Researcher: A phenylalanine stands on a helix at our site on the Acinetobacter NTF2 fold immunity protein.

The target sequence is: MSSPESVLESFINEMKVYEIKWGELMQKDLDAIFSDLNCEKRLAEIIYIQNKYLSKKALSLDQARRVNLSFRTPPEYDQRITDENILNSRTVEIFTAVNDDSECRKFTLTLENEGWKIDKMSTNISNWKNSRQLF

The starting nanobody is: QVQLQESGGGLVQAGGSLRLSCAASGTIFIILRSGWYRQAPGKEREFVAAIYGDGSTNYADSVKGRFTISRDNAKNTVYLQMNSLKPEDTAVYYCAVVVLDSEGQPERPYWGQGTQVTVSS

Folding the sequences together gives this model.
């Protein structure tokens, strides 16, 4: 069974690859990224990634909220793990940050029958006092 | 429907400055990204700068350090401060805005009409 850290690193890497691909197209040809074909491709790719890594609870959220995660340049998911907090035997919080920015995220992972899954993701605006949950 | 009104273009000497504005109006759910592109005669449209809903910014290499994108959320207006202008900055500058639809999906971009910037040597 993969560790919660390994699961999160895999999710982050797949999301980063997704963001780089579509971010490059957005700079090159903004209209093309929003063609019907490319909208369908982007949606299918992010759903495929999320189905692999997200918990059943996270997957049950409104699709519009869950799939409206921005894609930008530089990628939001260019994150490294900085700390973790074991809450209990089946729940872990893992903290991430960009290399040279103050952008921070908190991921909550929960243990399901198939292994560790990502249950929540929040961004830190100011020292976690005003964090925003994204899913 | 979103309407974009660009302003601030004109003729300027090399080394000078201009500030472009792009005011967004109409039915706006959430602005995900505001940006500037430019197109010189006979060339492809190229990216200049963008600002995202979270305030992060990105610039083309050719304008880094000279151009600054900023936003006034109360006015739904994005600005491009262009300093140290060069003749190669001569182009029509287009504002482009990406909004989320009512289902939270990014819509096709809305484009302004373009504003001419001419930098004379």
């Amino acid at each position: 069974m993969s560790s919660p850290e390994s699961v999160l690193e895999s999710f982050i890497n797949e999301m980063k690859v997704y963001e780089i691909k579509w971010g490059e197209l957005m700079q090159k040809d903004l209209d093309a990224i929003f063609s019907d074909l490319n909208c369908e491709k982007r949606l299918a790719e992010i759903i495929y990634i999320q189905n692999k890594y997200l918990s059943k609870k996270a997957l049950s959220l409104d699709q519009a909220r869950r799939v409206n995660l921005s894609f930008r340049t530089p990628p939001e998911y260019d994150q490294r793990i900085t700390d973790e907090n074991i809450l209990n035997s089946r729940t872990v919080e893992i903290f991430t940050a960009v290399n040279d920015d103050s952008e921070c995220r908190k991921f909550t992972l929960t243990l399901e029958n198939e292994g560790w899954k990502i249950d929540k993701m929040s961004t830190n605006i100011s020292n976690w006092k005003n964090s925003r949950q994204l899913f | 429907q979103v309407q974009l009104q660009e302003s601030g273009g004109g003729l300027v000497q090399a080394g000078g400055s201009l500030r472009l504005s792009c005011a967004a109006s109409g039915t706006i759910f959430i602005i995900l990204r505001s940006g500037w592109y430019r197109q010189a005669p006979g060339k492809e449209r190229e990216f200049v700068a963008a600002i995202y809903g979270d305030g992060s910014t990105n610039y083309a290499d050719s304008v880094k350090g000279r151009f600054t994108i900023s936003r006034d959320n109360a006015k739904n207006t994005v600005y491009l401060q262009m300093n140290s202008l060069k003749p190669e900055d001569t182009a029509v500058y287009y504002c482009a805005v990406v909004v989320l639809d009512s289902e939270g999906q990014p819509e096709r971009p809305y484009w302004g009409q373009g504003t001419q910037v001419t930098v004379s040597s």

How do they meet?

Modeller: That is target F34, numbering each chain sequentially rather than by an antibody scheme. The binder's CDR3 lies against it, the framework covers target Q27, L30 and D31, and CDR2 reaches target loop residues R72 and T73. Every structure and binding effect here is computed, not measured.

Researcher: The first trial makes G104→L and P109→D in CDR3. Binder G104 grazes target N68, while P109 rests on L30, D31 and F34. What happens?

Modeller: Predicted affinity decreases sharply, and no reliable pose emerges. Aspartate may be unwelcome beside hydrophobic residues and acidic D31, though either mutation could be responsible.

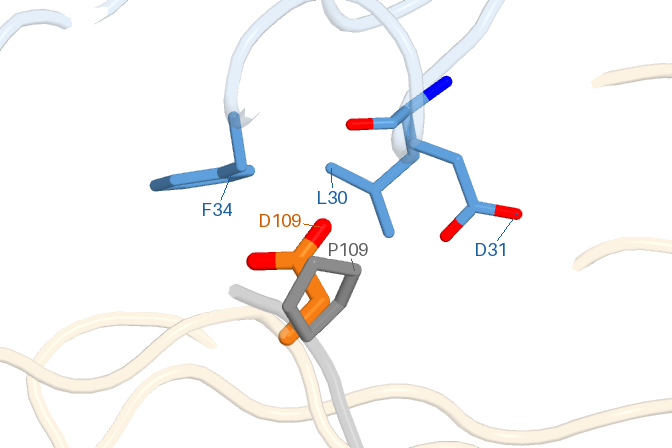
P109→D overlaid on the earlier pose, with the old side chain gray, the new one orange and target L30, D31 and F34 blue. Throughout, dashed lines are the polar contacts of just the one model drawn; the description keeps to bonds found in a majority of the models.

Researcher: And Y52→W? This CDR2 tyrosine touches target M26 and R72 and hydrogen-bonds to the T73 backbone.

Modeller: The variant is less likely to bind, by the model, and its placement is uncertain. Tryptophan is bulkier and lacks the hydroxyl, so it probably fits the loop poorly.

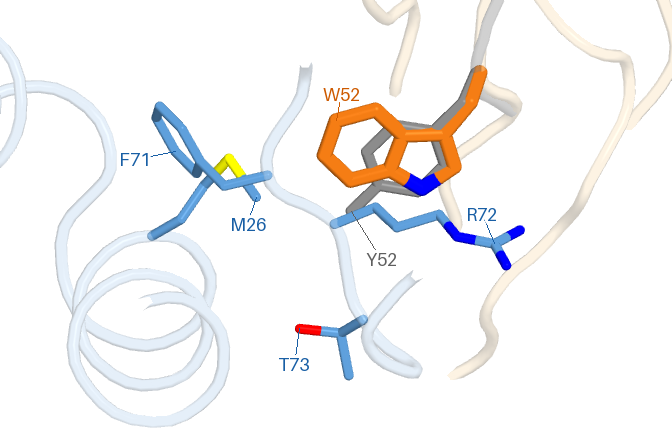
Y52→W overlaid on the earlier pose, near target M26, R72 and T73.

Researcher: What about S56→V with T57→I? These CDR2 residues only brush target R72 and P74, respectively.

Modeller: Predicted affinity increases, making this the incumbent, the design that subsequent mutations build on. V56 settles against R72 and P74, while I57 makes no lasting contact. Added nonpolar packing is a plausible cause, but neither mutation is tested alone.

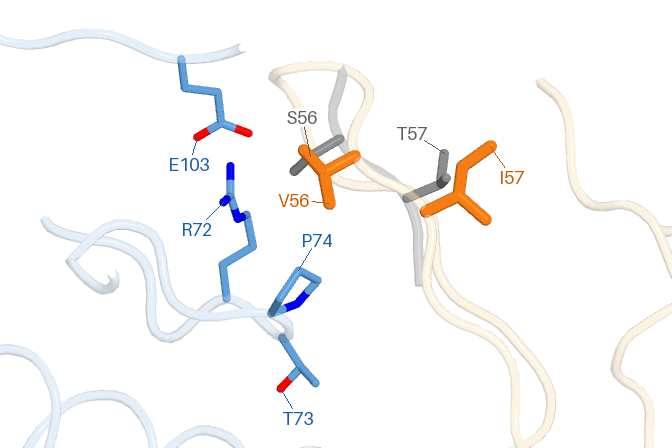
S56→V and T57→I beside target R72, T73 and P74.

Researcher: Next come N58→S and E107→L. In CDR2, N58 hydrogen-bonds to target Q27 and touches T73; in CDR3, E107 skims F34.

Modeller: Predicted affinity is essentially unchanged, so the incumbent stays. Serine keeps the Q27 bond without the T73 packing, suggesting that packing is dispensable. Leucine finds no steady partner.

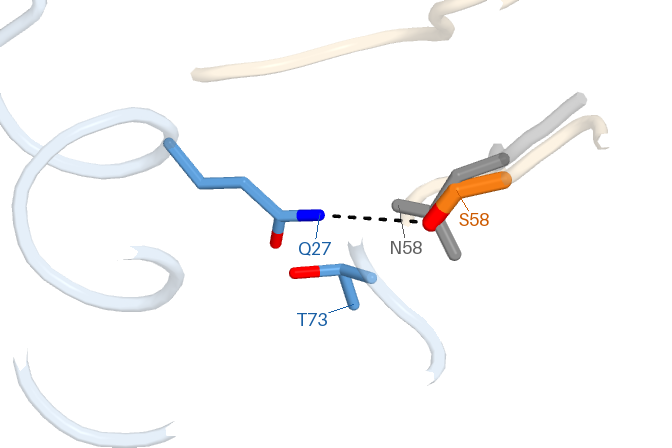
N58→S beside target Q27 and T73.

Researcher: Suppose Y52→A accompanies N58→E. Y52 meets target R72 and the T73 backbone, and N58 meets Q27 and T73.

Modeller: That design is predicted to bind more weakly. A52 still touches R72 and E58 hydrogen-bonds to Q27 and T73, but binder V56 loses target P74. The new bonds may not repay the missing ring.

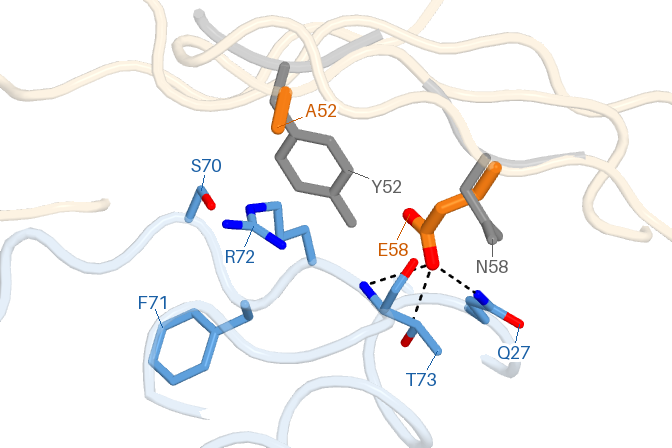
Y52→A and N58→E near target Q27, R72 and T73.

Researcher: How about R33→W in CDR1 and R108→Y in CDR3? R33 lies against target M26, and R108 hardly reaches F34.

Modeller: The pair is predicted to bind more tightly, and both are carried forward. W33 spans target M26, L30 and L69, while Y108 remains peripheral. The pose shifts, bringing binder E107 against target F34, N68 and L69. A broad ring likely suits this hydrophobic patch better than a charge.

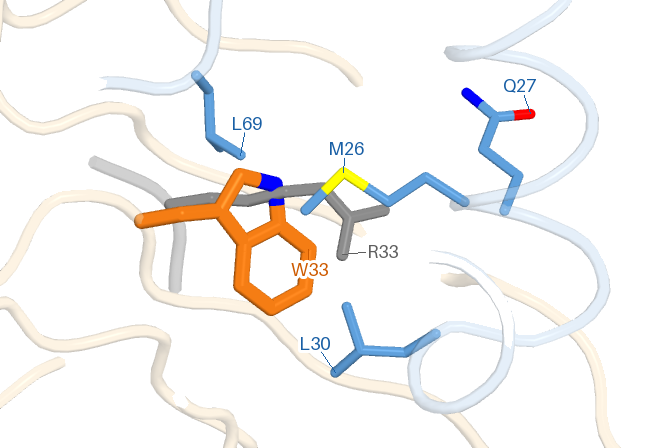
R33→W among target M26, L30 and L69.

Researcher: Now V56→I and N58→I, where V56 touches target R72, and N58 bonds to Q27 and touches T73?

Modeller: Predicted affinity decreases greatly. The isoleucines keep the R72 and T73 packing, but the Q27 bond disappears and binder E107 slips off target F34 and N68. Position 58 may prefer a polar side chain, though the mutations' effects cannot be separated.

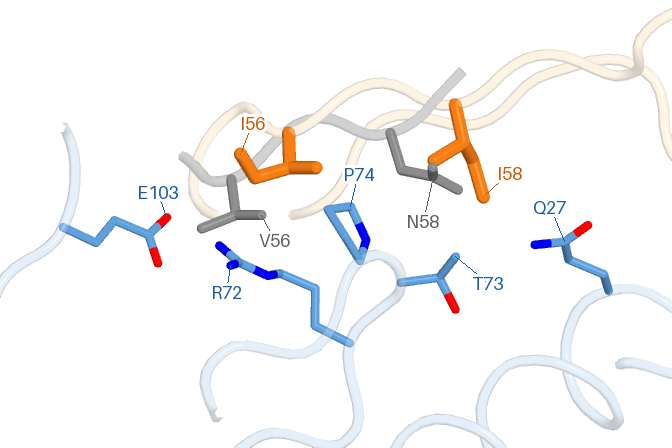
V56→I and N58→I near target Q27, R72 and T73.

Researcher: Take Y52→K with E107→R. Y52 now contacts target L69, R72 and T73; E107 lies along F34 and V67 to L69, bonding to the loop's backbone.

Modeller: By the model, this is far less likely to bind, and it has no dependable pose. Adding positive charge near an arginine-rich surface may be the trouble.

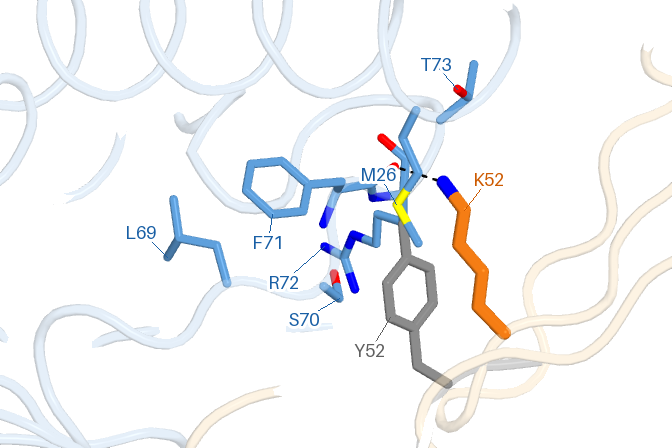
Y52→K with target L69, R72 and T73.

Researcher: What does W33→M do alone, replacing the ring against target M26, L30 and L69?

Modeller: It decreases predicted affinity. Methionine holds only L30, which suggests that hydrophobicity is not enough and that tryptophan's breadth bridges helix and loop.

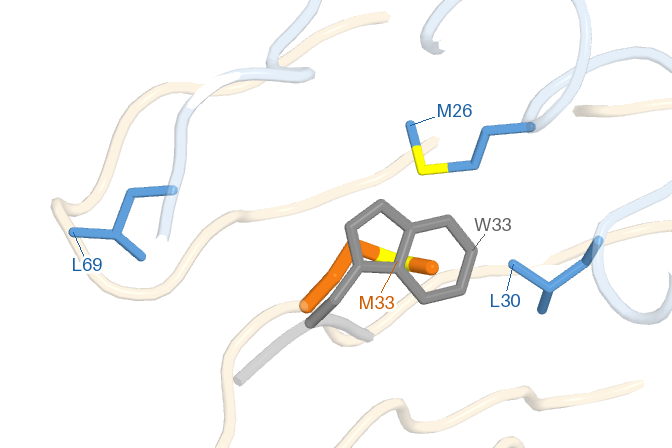
W33→M among target M26, L30 and L69.

Researcher: And Y52→K with E107→N, changing the tyrosine by target R72 and T73 and the glutamate along F34 and the loop?

Modeller: Binding is predicted to be much weaker. No trustworthy pose emerges, so contacts cannot explain it, but a large drop evidently does not require arginine at 107.

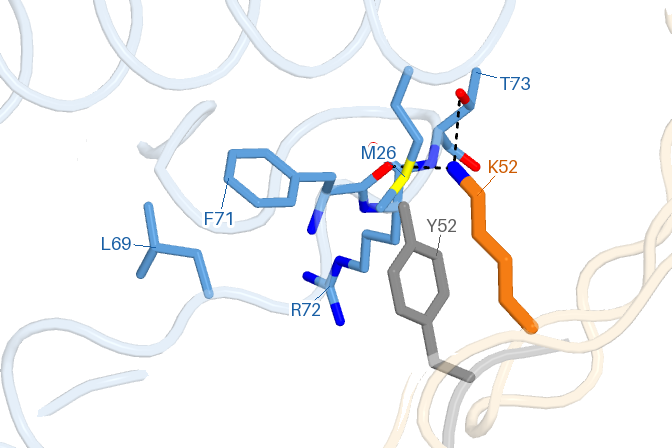
Y52→K near target M26, L69 and R72.

Researcher: Then Y52→K by itself, at the same contacts with target L69, R72 and T73?

Modeller: Predicted affinity decreases, though less than with either pairing. In a shifted pose, K52 touches target L69 and S70 and forms a salt bridge with E76, but sits near positive R132. Binder D54 loses its salt bridge to target R72. Tyrosine's shape and hydrogen bond seem to hold CDR2 in place.

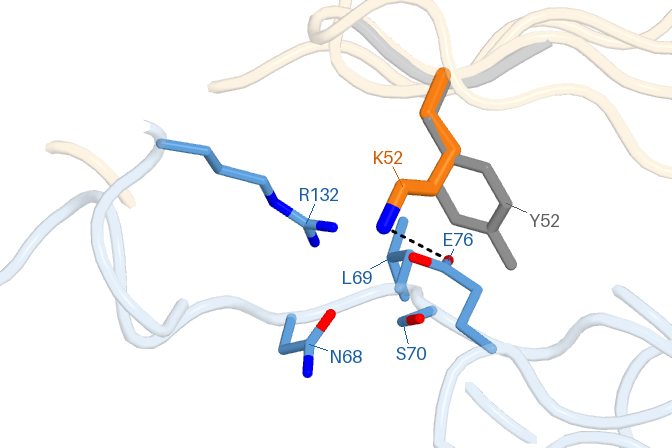
Y52→K near target L69, E76 and R132, with the old binder overlaid on the new pose.

Researcher: Consider L32→N in CDR1 and V98→F in CDR3. L32 leans on target N68, and V98 on F34.

Modeller: The model makes this less likely to bind. F98 reaches target M26, L30 and F34, but N32 only grazes L69, and binder E107 loses its packing against F34 and N68. The ring may crowd CDR3, or the leucine may be missed.

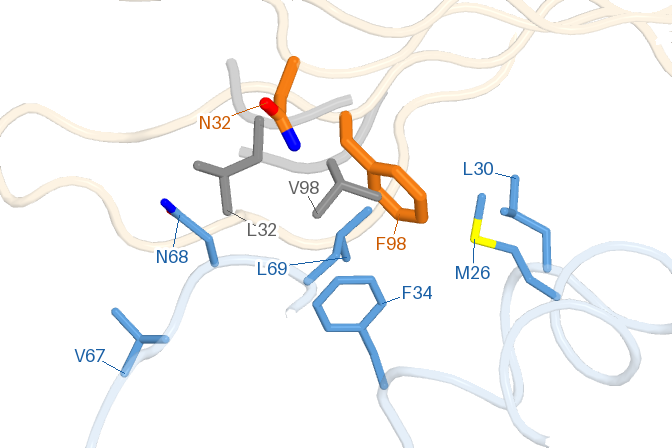
L32→N and V98→F with target M26, L30, F34 and N68.

Researcher: What of E107→N alone, given the glutamate's contacts with target F34 and V67 to L69?

Modeller: Predicted affinity holds about level, and the incumbent remains. N107 touches only F34, so those loop contacts appear expendable, at least while binder Y52 is present.

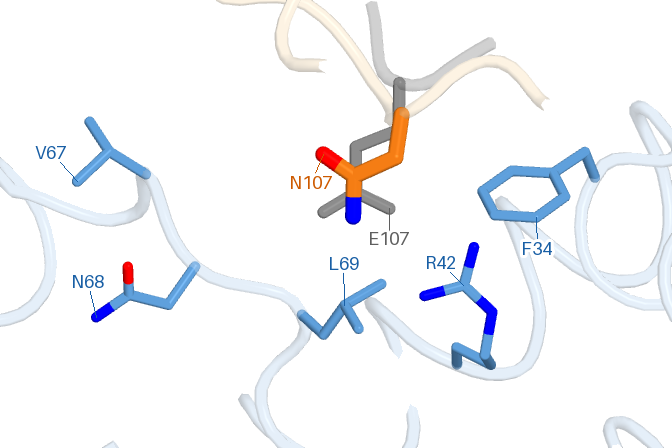
E107→N beside target F34, R42 and N68.

Researcher: Also in CDR3, V98→M and Q105→R? V98 sits against target F34, and Q105 scarcely meets V67.

Modeller: This variant is predicted to bind far more weakly. M98 keeps F34, R105 has no stable contact, and binder E107 again leaves F34. As with phenylalanine, extra bulk at 98 might disturb CDR3, though the added charge could also matter.

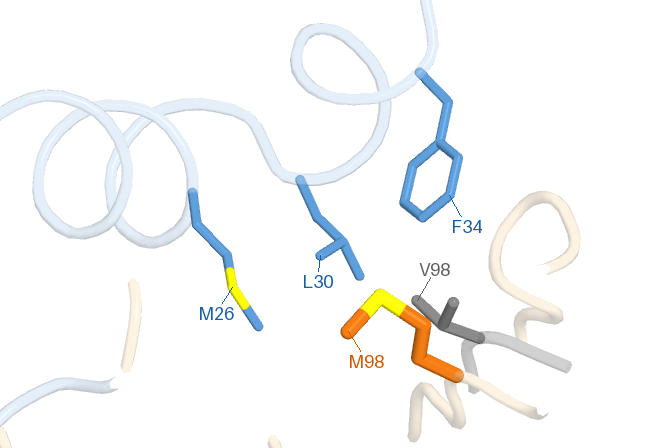
V98→M near target M26, L30 and F34.

Researcher: And L100→R, where the CDR3 leucine rests on target V67?

Modeller: Predicted affinity increases, and the mutation is kept. R100 hydrogen-bonds to the backbone of target A64 and R66. Binder L32 gains target V67 and binder G53 bonds to N68, although W33 loses L30. Arginine probably helps by reaching backbone carbonyls, even on this positive loop.

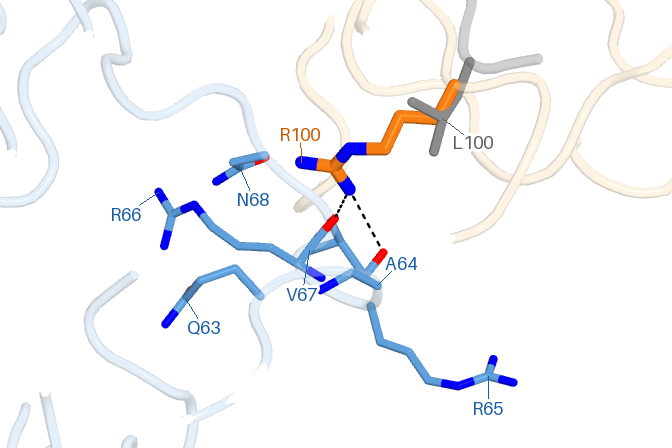
L100→R beside target A64, R66 and V67.

Researcher: Which design is best overall?

Modeller: The one carrying R33→W, S56→V, T57→I, L100→R and R108→Y, predicted to bind far more tightly than the start.

Its sequence is: QVQLQESGGGLVQAGGSLRLSCAASGTIFIILWSGWYRQAPGKEREFVAAIYGDGVINYADSVKGRFTISRDNAKNTVYLQMNSLKPEDTAVYYCAVVVRDSEGQPEYPYWGQGTQVTVSS

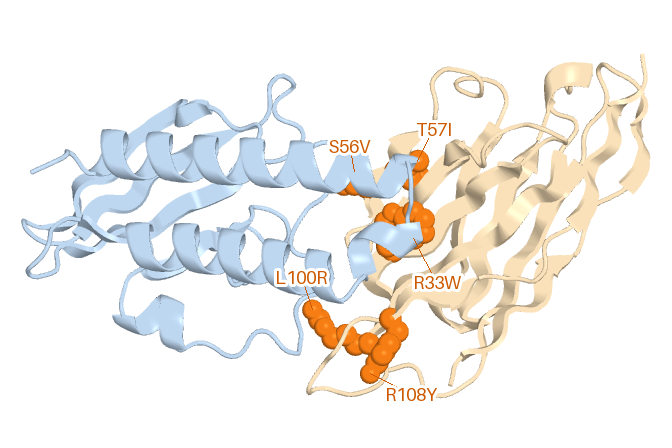
The final complex, with the target pale blue, the binder pale orange and side chains changed from the start as orange spheres.

Researcher: What does this target want from a binder?

Modeller: The predictions favor tryptophan at binder position 33 against target M26 and L69, tyrosine at 52 against R72 and T73, and arginine at 100 for the loop backbone. Single mutations support each choice.

With less certainty, they favor valine at 56, a polar residue at 58 (though its Q27 bond is absent from the final pose), and compact V98 and P109 against target F34. Framework Y37, F47 and W111 cover the helix, and binder D54 pairs with target R72, but these go untested.

They disfavor replacing Y52 or narrowing W33 and, on evidence from paired mutations, bulk at 98 or an acid at 109. Positive charge seems best reserved for positions where it finds hydrogen-bond partners without displacing the rest of the interface.